Q: What surface of the target does this binder cover?

A: It lies across a face made mostly of beta strands, with hydrophobic side chains among polar ones and loops at the edges. The target is a C-type lysozyme inhibitor domain-containing protein from Rickettsia, and the design is a 69-residue helical minibinder.

Q: Here is the target sequence: MRQISFILLTSILCISCNTTRIVKILEINKSAFQYESIDYQCENGRNLNVQYLNNDINNIALINLDNNVIIFSNVVAGSGVRYAARQYIWHTKIDYGILSDEISNTNLVCHQQKLKTNK

And the starting binder: DDDEEDERLYEKLRRAYNRQEDYLDAAEEARRNGRRFSPAIEANVSTARDASPFLREFLRAYQRYKRRQ

Structure prediction before any mutation:
Amino acid sequence: MRQISFILLTSILCISCNTTRIVKILEINKSAFQYESIDYQCENGRNLNVQYLNNDINNIALINLDNNVIIFSNVVAGSGVRYAARQYIWHTKIDYGILSDEISNTNLVCHQQKLKTNK
Amino acid sequence: DDDEEDERLYEKLRRAYNRQEDYLDAAEEARRNGRRFSPAIEANVSTARDASPFLREFLRAYQRYKRRQ
């Protein structure tokens, strides 16, 4: 009883936390704020969670890097959606993004994870 | 346990906002002191500052929601 509930709760808690946070944010901002949390699977097995916070004018990406949330704001791009913060660039396309560090000249390609398989 | 998670999320967002405001203040001060930024960084600093009222409004709304819990 507890062991199955614990395992399912842990997995469901991660999913439920995202769902609960989305629902709570929608309740807070039902006319003013749009919130979306997307998980990405990156090269080398890294995972990246990006939270998007939007309205008609503002497009913000919140990215947790090294246990600090960094606020990226949208900037002009020729294609896709580009976000910048300090030396970092998060450039997204339909189902993937590239996290770049312009000081170290490194890129990390990340693909959006789908909710097709819950295991 | 939802109240503890809401508090943790709120505090994370508040700290990120404060760090962003400190960064933007420092960047603006550096510009006043003669530092030249690339056009891309100038655009980023400008759009980030334009978003500050939106982020403040969101944090304020979230704080009100949290207090109703």

How should I read the comparisons?

A: All structures and binding outcomes here are computed, not measured. Each variant mutates the baseline, the best binder so far, and is compared with it.

Q: Binder Leu9 only grazes target Arg21. Does Leu9Asn bind less well than the baseline?

A: Yes, it is predicted to bind less well. Asn9 still grazes Arg21. Binder Leu13 gains packing against target Leu62, while binder Asn44 loses it against target Ala84. Asparagine's poor fit in helices may contribute.

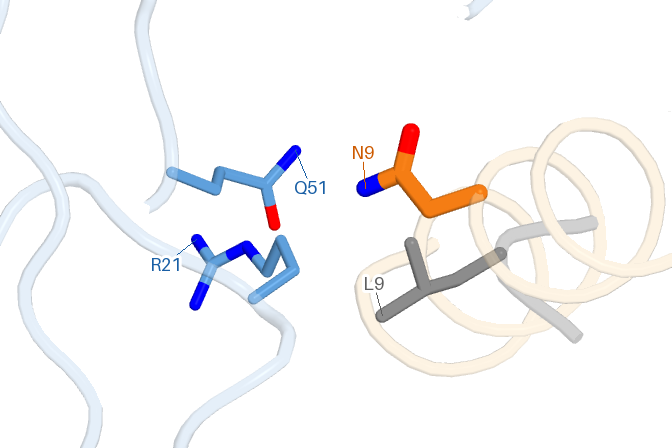
Leu9Asn near target Arg21 and Gln51, with the old side chain gray, the new one orange and target residues blue. In every panel, a dashed line is a polar contact in that particular model; the description keeps to bonds found in a majority of the models.

Q: Evaluate Asp50Pro/Glu57Gln/Ala61Leu: better, worse or equivalent? Asp50 brushes target Asn58, Glu57 target Phe33, and Ala61 target Ile28 and Phe33.

A: A worse binder, by prediction, with no reliable placement on the target. Proline could disrupt the second helix, but no single mutation can be blamed.

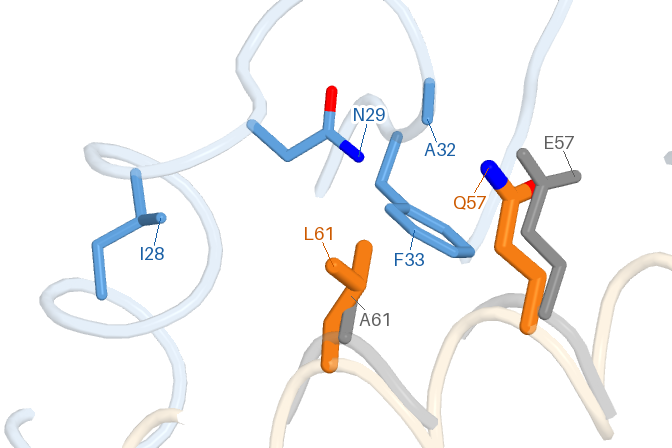
Ala61Leu and Glu57Gln near target Ile28, Asn29 and Phe33.

Q: Ala48 makes faint contact with target Ser73. How would you characterise Ala48Leu?

A: Severely impaired binding is predicted, and the binding position becomes uncertain. There may be too little room for leucine.

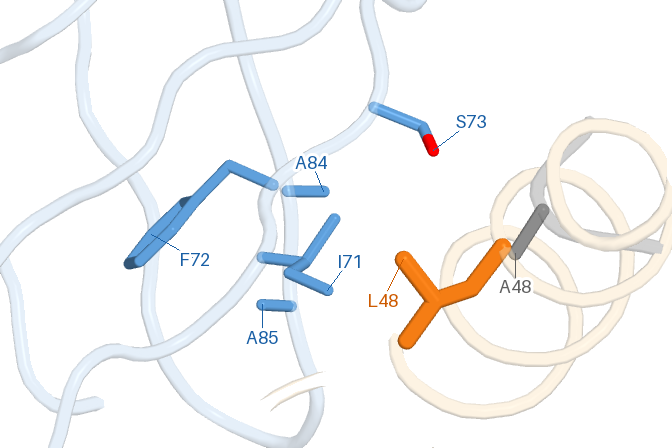
Ala48Leu near target Ile71, Ser73 and Ala84.

Q: Ala16 rests against target Val69 and Ile71, and Asp50 brushes target Asn58. If built, would Ala16Gln/Asp50Leu beat the baseline?

A: Probably not; it is expected to fall far short. No dependable complex emerges. Glutamine may crowd alanine's snug site, though Asp50Leu could also matter.

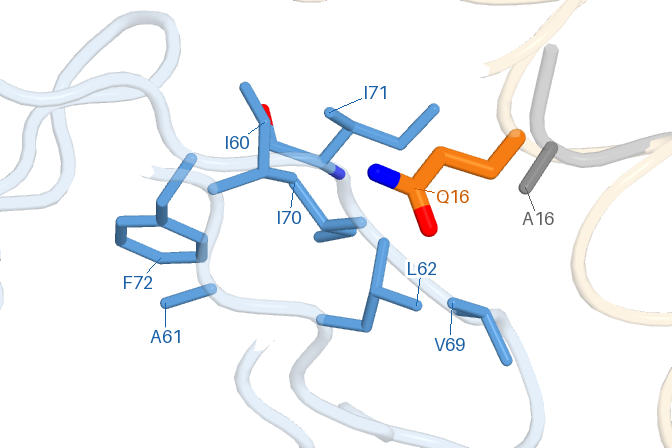
Ala16Gln laid onto the baseline's pose, near target Leu62, Val69 and Ile71.

Q: I need a binder at least as good as the baseline. Gln20 leans on target Ile71; does Gln20Ile clear that bar?

A: No, it falls far short in the prediction. It cannot be placed with confidence, so contacts offer no explanation. A hydrophobic neighbour evidently does not guarantee that a hydrophobic replacement will fit.

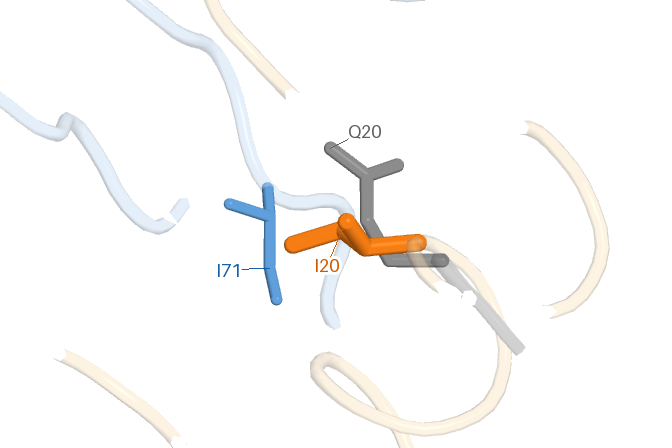
Gln20Ile laid onto the baseline's pose, beside target Ile71.

Q: Does Tyr17Trp/Phe58Arg/Tyr62Ser bind less well? Tyr17 grazes target Ile71, Phe58 nestles against target Ile25, Phe33 and Leu53, and Tyr62 covers target Ile28.

A: Yes, predicted binding is far weaker, with no trustworthy pose. Putting charged arginine into a hydrophobic patch is a plausible cause, though the other mutations may share the blame.

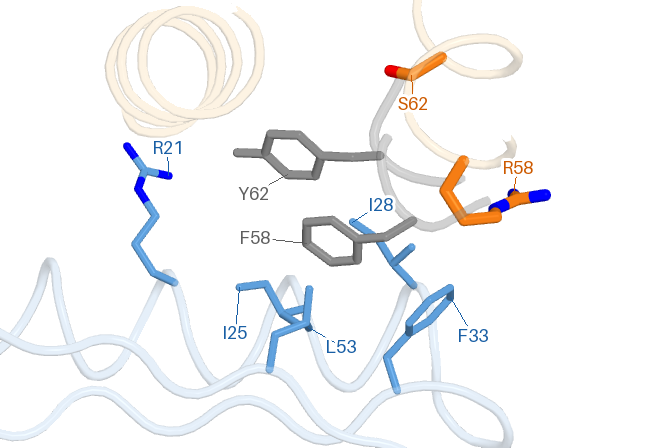
Phe58Arg and Tyr62Ser laid onto the baseline's pose, near target Ile25, Ile28, Phe33 and Leu53.

Q: Leu55 sits against target Ile71. Is Leu55Met better, worse or equivalent?

A: Worse, as modelled. Met55 keeps that contact and binder Phe58 gains target Leu26, so the contacts do not explain the decline. The longer, more flexible side chain may fit less neatly.

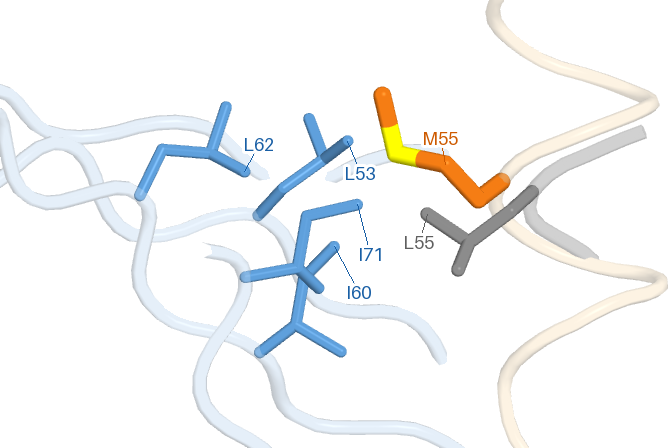
Leu55Met near target Leu53, Ile60, Leu62 and Ile71.

Q: Characterise Ala16Ser/Ala61Ile. Ala16 meets target Val69 and Ile71, while Ala61 just reaches target Ile28 and Phe33.

A: Impaired binding is predicted. Without a reliable pose, added polarity at position 16 cannot be separated from the bulk of beta-branched isoleucine at 61.

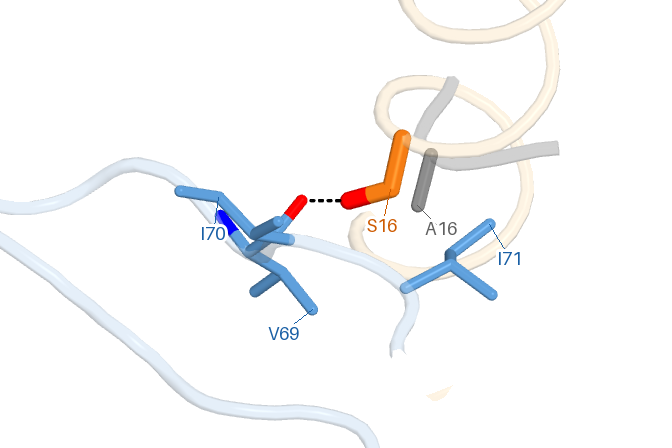
Ala16Ser beside target Val69, Ile70 and Ile71.

Q: Would Leu55Val, replacing that same leucine against target Ile71, beat the baseline if built?

A: Most likely yes, by a large predicted margin, and it becomes the baseline. Val55 still meets Ile71, but the pose shifts. Binder Leu9 now rests on target Tyr35, and binder Lys12 packs against and hydrogen-bonds to target Gln51. Valine, shorter than leucine or methionine, may let the helices settle more favorably.

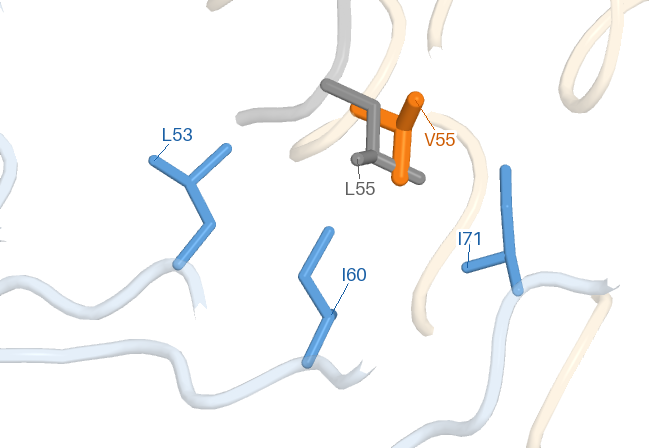
Leu55Val near target Leu53, Ile60 and Ile71.

Q: Is Lys12Thr/Arg19Asp at least as good as this baseline? Lys12 touches target Val69 as well as Gln51, and Arg19 hydrogen-bonds to target Asn68.

A: Yes, it is predicted to surpass it, and both mutations carry forward. Thr12 keeps only the Val69 packing, and Asp19 skims target Asn68 and Arg86. Both hydrogen bonds disappear, so contacts do not explain the gain. Less positive charge near target Arg86 might help.

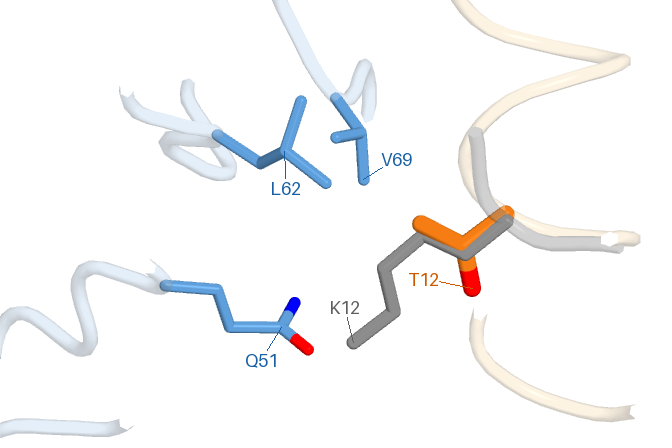
Lys12Thr near target Gln51, Leu62 and Val69.

Q: Ala16 still lies against target Val69 and Ile71, and Tyr65 now grazes target Ile25. Does Ala16Leu/Tyr65Asn bind less well?

A: Yes, much less well in the prediction, with no convincing placement. As with glutamine, crowding at position 16 is plausible, although neither variant isolates it.

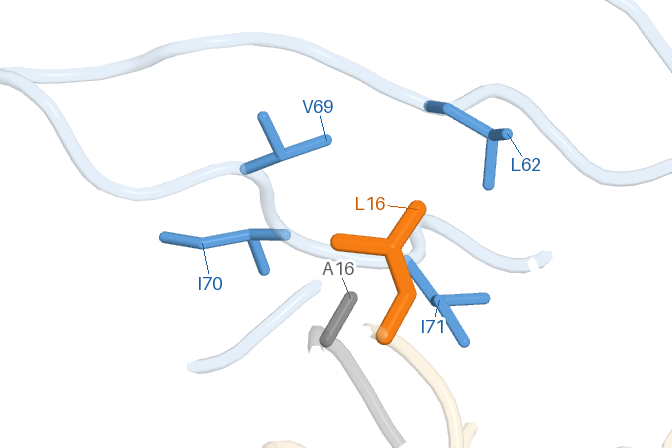
Ala16Leu near target Leu62, Val69 and Ile71.

Q: Arg68 has no persistent contact with the target. Is Arg68Gln better, worse or equivalent?

A: Equivalent, as computed, so the baseline stays. Glutamine finds no lasting partner either, which probably explains why this end of the binder tolerates the change.

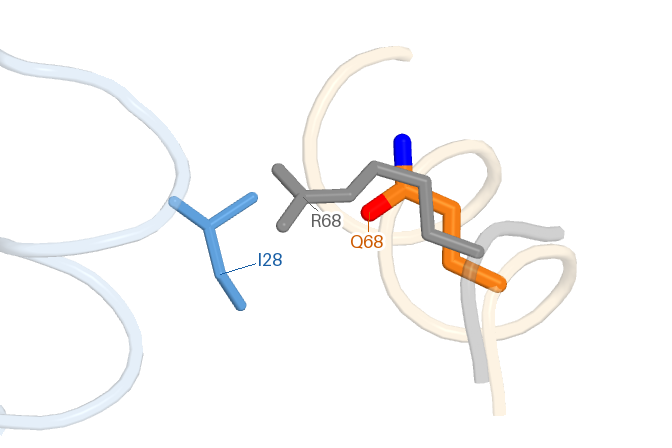
Arg68Gln shown with target Ile28.

Q: How does Tyr23Ser/Ile41Leu/Tyr62Trp affect binding? Tyr23 lies along target Arg86, Ile41 contacts target Gln87 and Ile103, and Tyr62 brushes target Ile25.

A: Predicted binding is impaired. Ser23 scarcely reaches target Arg86, Leu41 switches to that arginine, and Trp62 meets target Leu26. Binder Gln20 also loses its packing against target Ile71. The new contacts may not repay the loss of Tyr23's ring, but the effects are entangled.

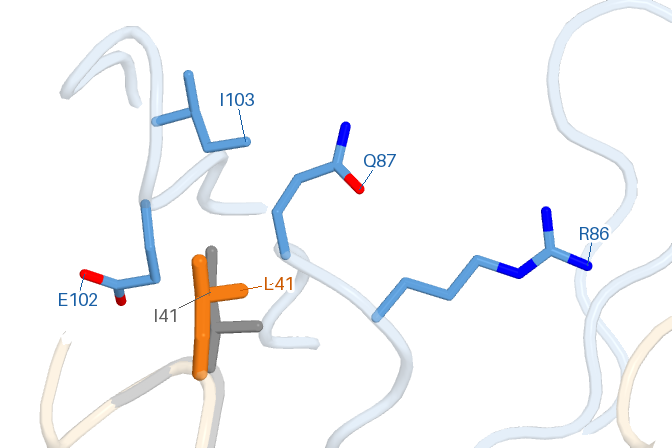
Ile41Leu near target Arg86, Gln87, Glu102 and Ile103.

Q: Tyr17 grazes target Ile71, and Gln20 packs against it. Would Tyr17Ala/Gln20Tyr beat the baseline?

A: Probably not; the prediction puts it far behind. Ala17 and Tyr20 keep similar contacts, but binder Leu13 loses its packing against Ile71. Position 20 may be sensitive to shape, as the isoleucine result suggests, though contacts hardly explain so large a drop.

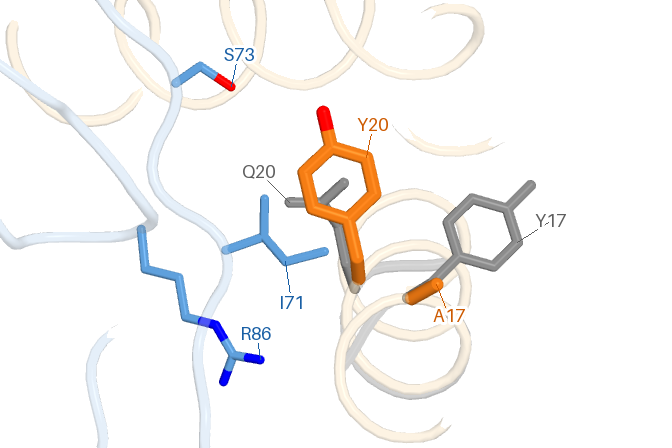
Gln20Tyr and Tyr17Ala near target Ile71, Ser73 and Arg86.

Q: Does Asp6Leu/Leu13Val/Val45Asn clear the baseline's bar? Asp6 forms a salt bridge with target Arg21, Leu13 contacts target Leu62 and Ile71, and Val45 has no consistent target partner.

A: Yes, it surpasses it in predicted binding and becomes the baseline. Leu6 settles on target Ile28, Val13 keeps target Leu62, and Asn45 brushes target Arg86. Binder Phe54 gains packing against target Leu53, Asn54 and Asn55.

Salt bridges from binder positions 5 and 6 to target Arg21 disappear, as does the packing of binder Gln20 and Ile41 against target Ile71 and Ile103, respectively. Better hydrophobic fit may outweigh those losses, but the credit belongs to the combination.

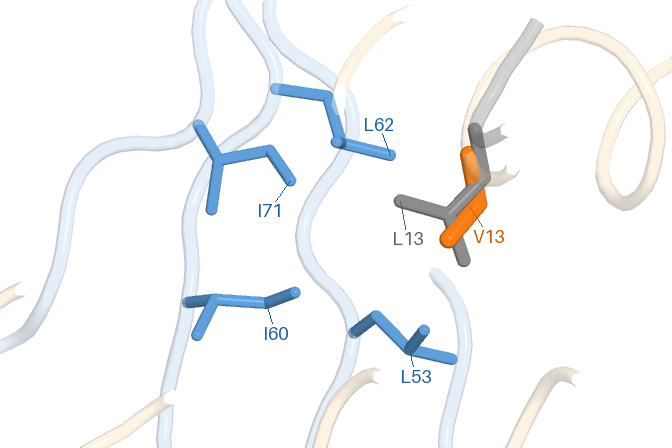
Leu13Val near target Leu53, Ile60, Leu62 and Ile71.

Q: Glu5 forms a salt bridge with target Lys24, and Ala16 contacts target Val69 and Ile71. Does Glu5Asp/Ala16Ser bind less well?

A: No, it is predicted to bind about as well, and the baseline stays. Asp5 retains the salt bridge. Ser16 touches Ile71 and hydrogen-bonds to the backbone of Val69. Serine seems small enough, which casts suspicion on Ala61Ile in the earlier pair, although that baseline differs.

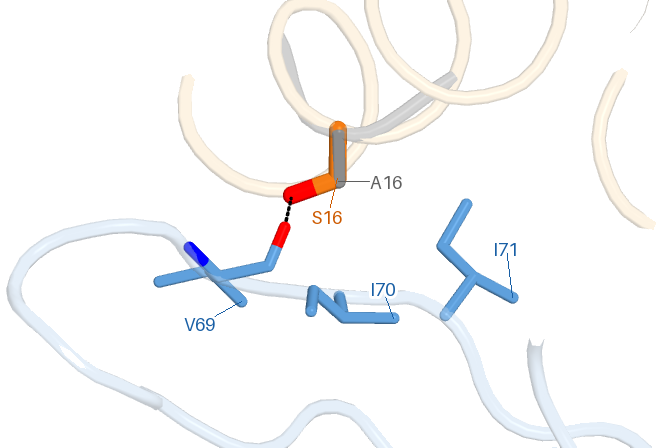
Ala16Ser near target Val69, Ile70 and Ile71.

Q: Which design comes out best overall?

A: The one carrying Asp6Leu/Lys12Thr/Leu13Val/Arg19Asp/Val45Asn/Leu55Val. It is predicted to bind far better than the starting binder, and its interface is modelled with confidence.

Its sequence is: DDDEELERLYETVRRAYNDQEDYLDAAEEARRNGRRFSPAIEANNSTARDASPFVREFLRAYQRYKRRQ

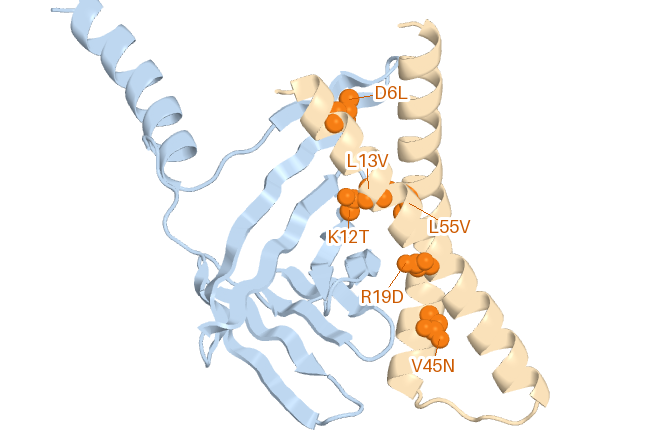
The final complex, with the target pale blue, the binder pale orange and side chains that differ from the start as orange spheres.

Q: What does this target want from a binder?

A: The predictions favor broad hydrophobic coverage of the strands. Binder Phe54 and Phe58 supply aromatic rings against target Phe33 and Leu53. Binder Leu6, Ala61 and Tyr65 gather around target Ile28, and binder Leu9 meets target Tyr35.

Around target Leu62, Val69 and Ile71, they favor compact binder side chains. Val55 is the only improvement isolated by a single mutation; Thr12, Val13, and alanine or serine at 16 fit the same pattern.

At the edges, the favored design has an acidic residue at 5 for target Lys24, Tyr23 against target Arg86, and hydrogen bonds from Ser38 to target Glu102 and from Asn44 to the backbone of target Arg86.

The predictions argue against asparagine at binder position 9, isoleucine at 20, leucine at 48 and methionine at 55. More tentatively, since the evidence comes from combined mutations, they discourage bulk at 16 or 61, proline at 50 and charge at 58. Overall, they favor a close fit over larger hydrophobic side chains.